Client: My target is a DUF3052 family protein from Alphaproteobacteria: MPTTSPTDARPQGNRAGKTGPVAANQDDPISVPQKLGFKPGMVCSVLDVPNGFRHGLPATSAAEPELILAFATDRASLGRVAARALDLYGVGGRLWFAYPKKGGPIRSDLDRDHGWEPLTQAGLLPVTQVALDGTWSALRFRLREEVPTLTRKGG

The starting minibinder is: SRLEEVKREIKRMAREYYERKGEKFDEDKAFNYGVMREVARELKKSDPGEYREFRALRRELFELWALAASQ

How does it sit?

Consultant: All structures and outcomes here are computed, not measured. The binder has 71 residues, and every higher number we discuss belongs to the target.

On binder helix 2, Tyr33 rests against target Leu86, Ala122 and Leu143, and both it and Arg37 hydrogen-bond to the backbone of Tyr89. Nearby, Asn32 bonds to Glu145. On helix 3, Phe62 covers Ala82, Ala83, Leu86 and Ala122, Trp65 lies against Pro118, Gln121 and Ala122, and Arg58 forms a salt bridge with Asp87.

Client: Are Arg37→Lys and Ala69→Arg likely to strengthen binding? Arg37 holds the Tyr89 backbone, while Ala69, in the tail, contacts Arg75 and Glu117.

Consultant: Yes, likely, and both carry forward. Lys37 keeps the backbone bond, Arg69 has no lasting partner, and Leu67 now reaches Ala76. The contacts don't reveal which mutation helps.

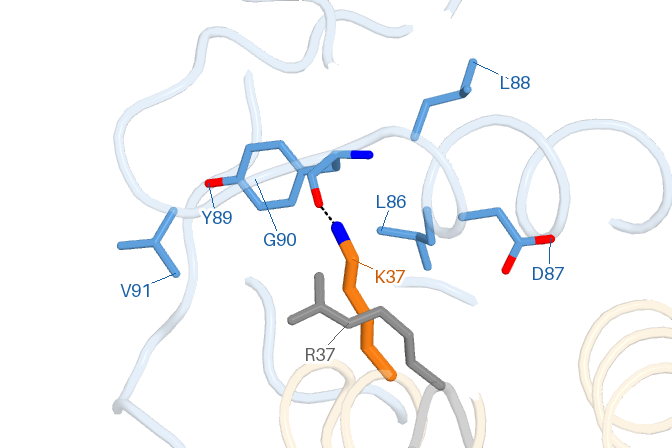
Arg37→Lys near target Tyr89, with the old side chain gray, the new one orange and target residues blue. Dashes in these pictures mark polar contacts in a single prediction; some don't hold up in repeat predictions, and the text doesn't count them.

Client: For my report, what is the expected effect of Glu23→Ile, Phe62→Tyr and Leu67→Tyr? Loop residue Glu23 has no steady contact, Phe62 covers the Leu86 patch, and Leu67 meets Ala76.

Consultant: They are expected to diminish binding greatly. Tyr62 stays on the patch and Tyr67 on Ala76, but Trp65 loses Ala122. No single mutation can be blamed.

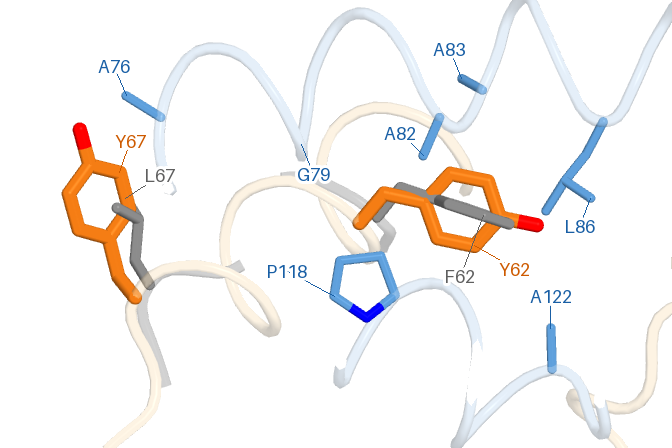
Phe62→Tyr and Leu67→Tyr near target Ala76, Ala83 and Leu86.

Client: Before I order Glu23→Val, Glu63→Leu and Ala66→Gln, do they hurt binding? Glu23 is free of the target; on helix 3, Glu63 grazes Gly79 and Arg80, and Ala66 sits against Pro118.

Consultant: Yes, predicted binding suffers badly, and no reliable pose emerges. Glutamine may be too large beside Pro118, though the other mutations could contribute.

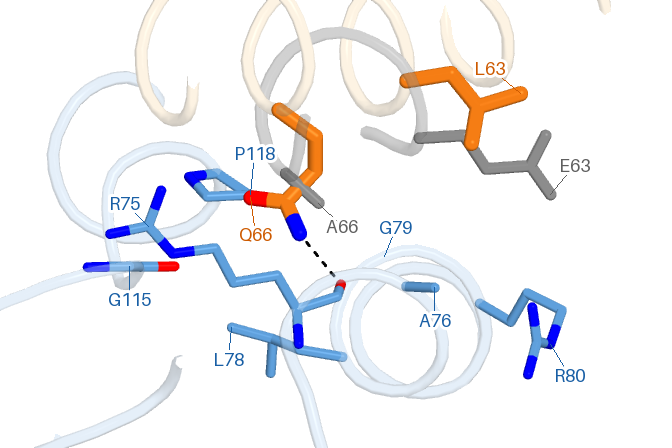
Ala66→Gln and Glu63→Leu near target Gly79, Arg80 and Pro118.

Client: Does the variant with Lys21→Val, on helix 1, and Arg69→Ala bind more tightly than the best design so far? Neither old residue has a steady target contact.

Consultant: No, about as tightly in the prediction, so neither is kept. Ala69 only brushes Arg75, suggesting that these positions contribute little.

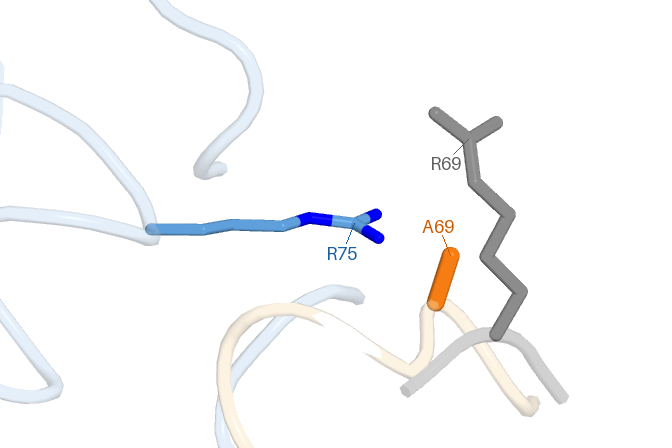
Arg69→Ala near target Arg75.

Client: Is Tyr33→His likely to strengthen binding? The tyrosine currently touches Leu86, Tyr89, Leu124 and Leu143.

Consultant: Yes, likely, and it is kept. His33 preserves the bonds to the Tyr89 and Ala122 backbones and adds one to the backbone of Leu86. The smaller polar ring may fit these exposed backbone groups better.

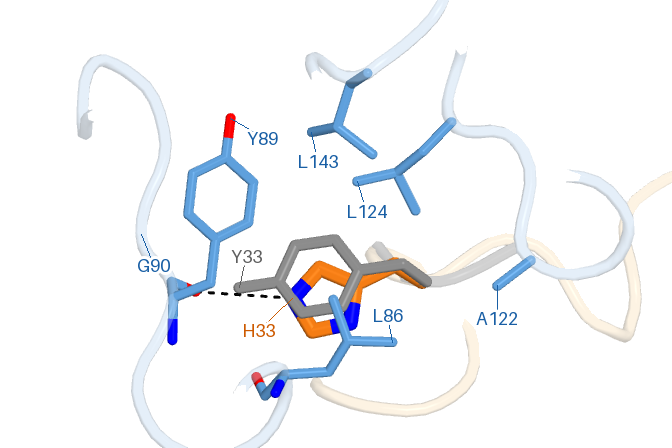
Tyr33→His near target Leu86, Tyr89 and Ala122.

Client: What should I expect from Phe62→His? The phenyl ring lies on Ala82, Ala83, Leu86 and Pro118.

Consultant: It is expected to diminish binding. His62 gains a hydrogen bond to the Pro118 backbone but loses Leu86. This nonpolar patch probably prefers a larger, more hydrophobic ring.

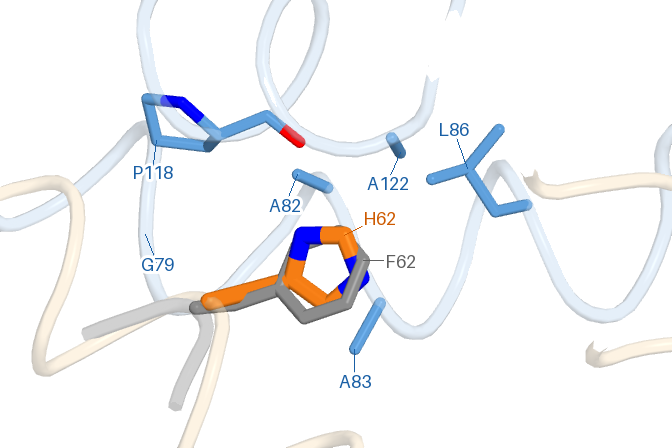
Phe62→His near target Ala83, Leu86 and Pro118.

Client: Does Gly34→Arg hurt binding? This helix 2 glycine has no regular partner on the target.

Consultant: No, it is predicted to help, and it carries forward. Arg34 forms a salt bridge with Glu145, and Arg55 gains another with Asp87. Complementing those negative charges plausibly explains the gain.

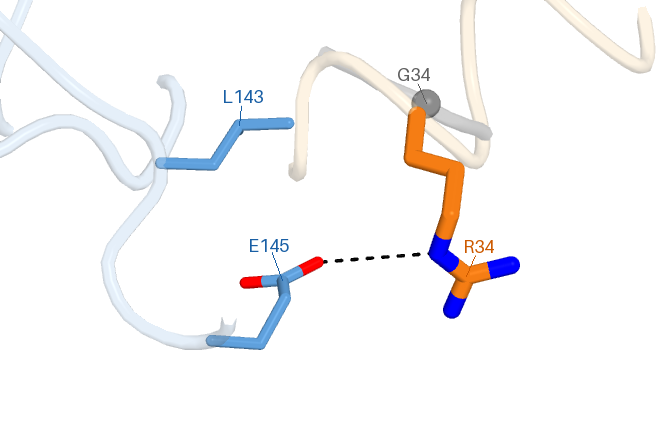
Gly34→Arg near target Leu143 and Glu145.

Client: Does Phe62→Tyr alone, on that same nonpolar patch, give tighter binding than the best design so far?

Consultant: No, modelled binding is about equally tight, so phenylalanine stays. Tyr62 loses Ala82 but retains Ala83, Leu86 and Pro118. Unlike histidine, it keeps the six-membered ring, which may be why it is tolerated.

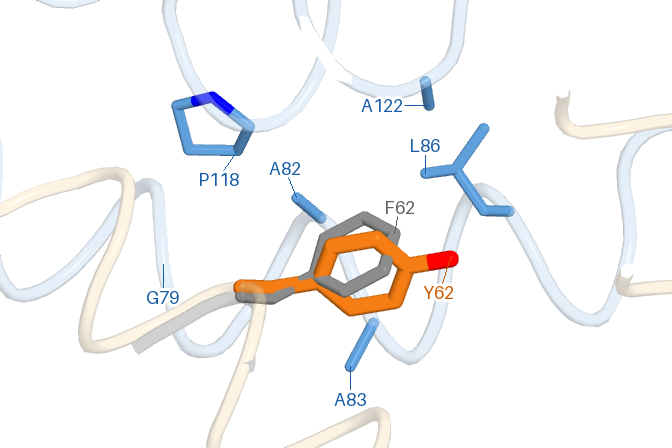
Phe62→Tyr near target Ala82, Ala83, Leu86 and Pro118.

Client: Is Lys37→Asn likely to strengthen binding? The lysine bonds to the Tyr89 backbone.

Consultant: No, the prediction is weaker binding. Asn37 only skims Leu86 and Tyr89, and the bridge from Arg58 to Asp87 disappears. Asparagine seems too short to make the backbone bond.

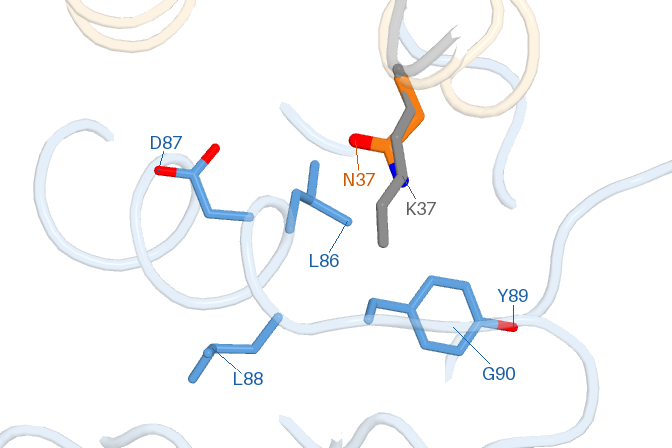
Lys37→Asn near target Leu86, Asp87 and Tyr89.

Client: What is the expected effect of Arg41→Asp, Phe62→Tyr and Ser70→Ala? Phe62 covers its usual patch, while Arg41 on helix 2 and Ser70 in the tail lack steady contacts.

Consultant: They are expected to enhance binding, and all three are kept. Tyr62 touches Ala83 and Leu86; Asp41 and Ala70 remain unengaged. Arg34 now also lies along Val91 and Leu143, and Arg55 settles against Asp87, although His33 loses its bond to Leu86 and Lys37 its bond to Tyr89. Since Tyr62 alone is neutral, the gain probably involves the other mutations, perhaps through a shift in seating.

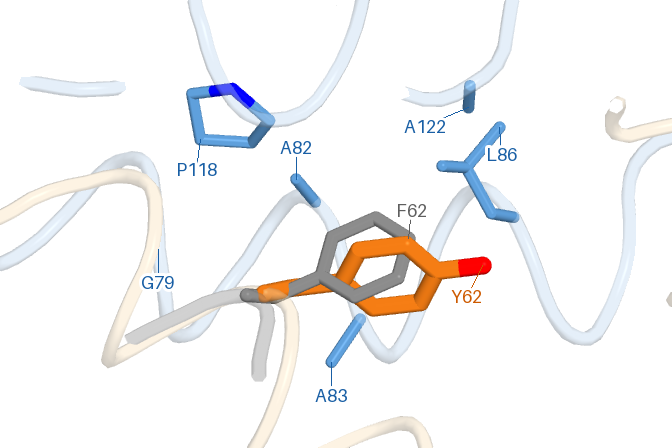
Phe62→Tyr near target Ala83 and Leu86.

Client: Before Val39→Thr goes on the order sheet, does it hurt binding? This helix 2 valine makes no lasting target contact.

Consultant: No, it is computed to be essentially neutral, and it isn't adopted. Thr39 also stays clear of the target, which probably explains why.

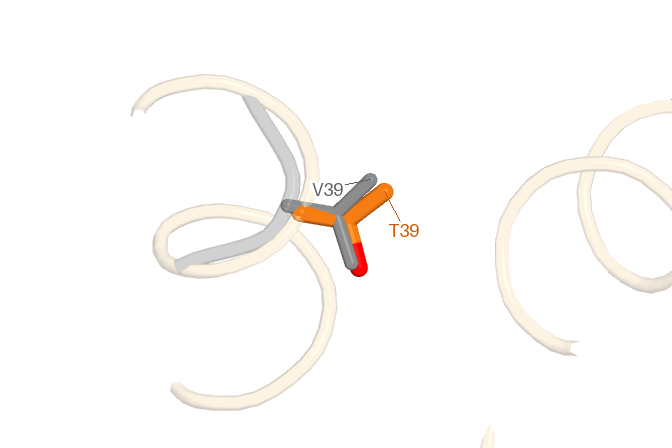
Val39→Thr, with no target residue close enough to draw.

Client: Does the variant with Asn32→Gly and Arg58→Met bind more tightly? Asn32 bonds to Glu145, and Arg58 now only grazes Leu86 and Asp87.

Consultant: No, far less tightly, by prediction. Gly32 lacks that bond, Met58 finds no partner, and Arg34 slips off Val91 and Leu143. Binder Asp41 also comes near the like-charged Asp87. Glycine may loosen the loop before helix 2, but the two mutations aren't separated.

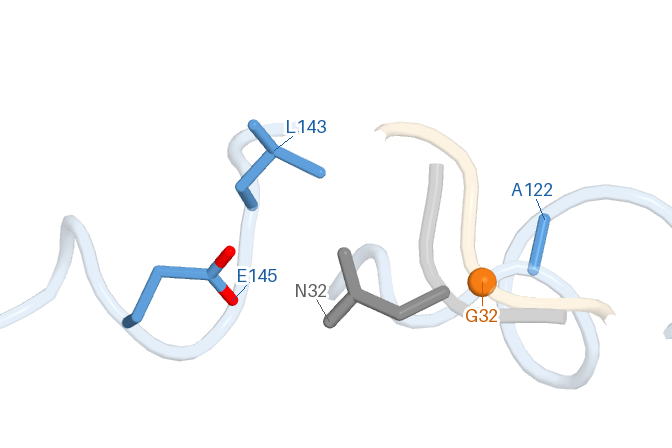
Asn32→Gly near target Ala122, Leu143 and Glu145.

Client: Are Arg34→Tyr, Ala66→Arg and Arg69→Asp likely to strengthen binding? Arg34 engages Val91, Leu143 and Glu145, Ala66 meets Pro118, and Arg69 brushes Arg75.

Consultant: No, they are predicted to weaken it greatly, leaving no dependable pose. Removing the partner of Glu145 and crowding Pro118 are both plausible causes.

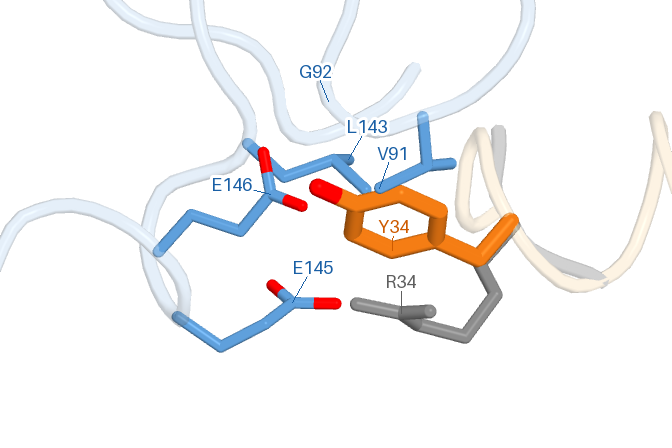
Arg34→Tyr laid onto the earlier design's pose, near target Val91, Leu143 and Glu145.

Client: What effect should I report for Glu63→Val? The glutamate rests on Gly79 and Arg80.

Consultant: It is expected to have essentially none, so Glu63 stays. Valine touches the same residues, suggesting that this contact doesn't depend on charge.

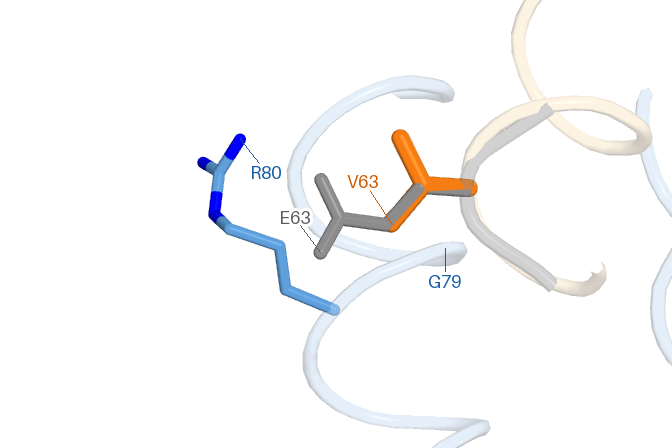
Glu63→Val near target Gly79 and Arg80.

Client: Does Leu67→Glu hurt binding, given that the leucine lies against Ala76?

Consultant: No, it is predicted to be about neutral, and it isn't kept. Glu67 leaves Ala76, and Ala66 loses Pro118, so both contacts appear dispensable.

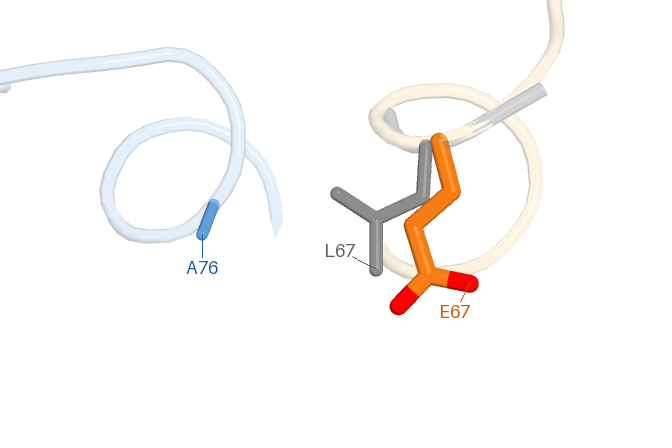
Leu67→Glu near target Ala76.

Client: Does the variant with Arg55→Thr and Ala66→Val bind more tightly than the best design so far? On helix 3, Arg55 pairs with Asp87 and Ala66 touches Pro118.

Consultant: No, modelled binding is far weaker, and the binder can't be placed with confidence. Threonine cannot form the salt bridge, and branched valine may crowd Pro118; either could be responsible.

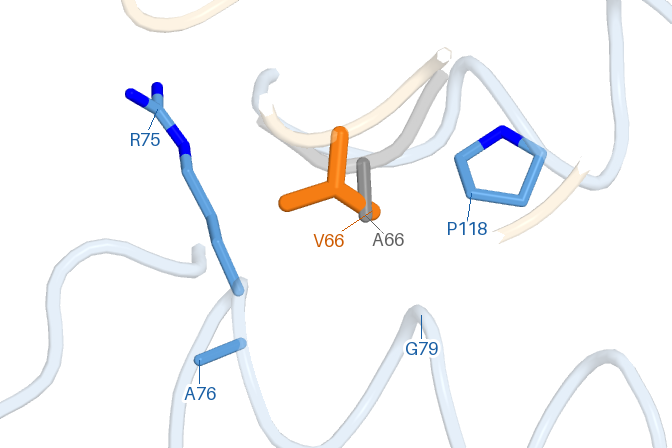
Ala66→Val near target Gly79 and Pro118.

Client: Which design comes out best overall?

Consultant: The one carrying Tyr33→His, Gly34→Arg, Arg37→Lys, Arg41→Asp, Phe62→Tyr, Ala69→Arg and Ser70→Ala. It is predicted to bind far better than the start, with a confidently modelled interface. Its sequence is: SRLEEVKREIKRMAREYYERKGEKFDEDKAFNHRVMKEVADELKKSDPGEYREFRALRRELYELWALARAQ

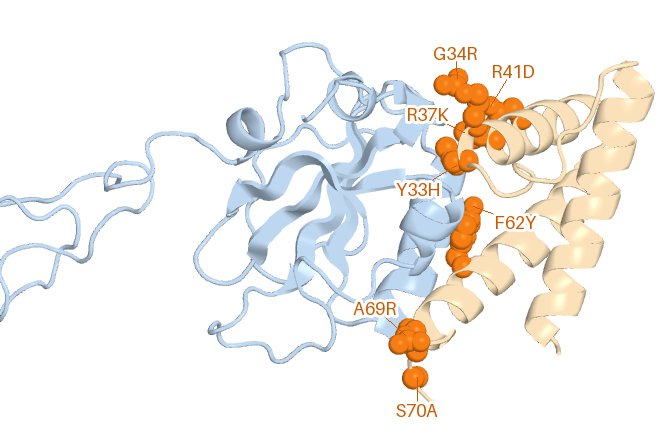
The final complex, with the target pale blue, the binder pale orange and the changed side chains as orange spheres.

Client: So what does this target want from a binder?

Consultant: Around helix 2, the predictions favor histidine at 33 against Leu86 and Tyr89, and arginine at 34 reaching Glu145. Single mutations support both, along with lysine over the shorter asparagine at 37. On helix 3, they favor phenylalanine or tyrosine over histidine at 62, covering Ala83 and Leu86. Trp65 lies on Pro118 and Gln121, though no variant tests it.

With less certainty, they favor keeping Asn32 for Glu145, Arg55 for Asp87, and a small residue at 66. Avoid enlarging Ala66: every variant that does so fares far worse, although each has other mutations too. Positions 39, 63 and 67 tolerate the single substitutions tried and look like the freer places to vary.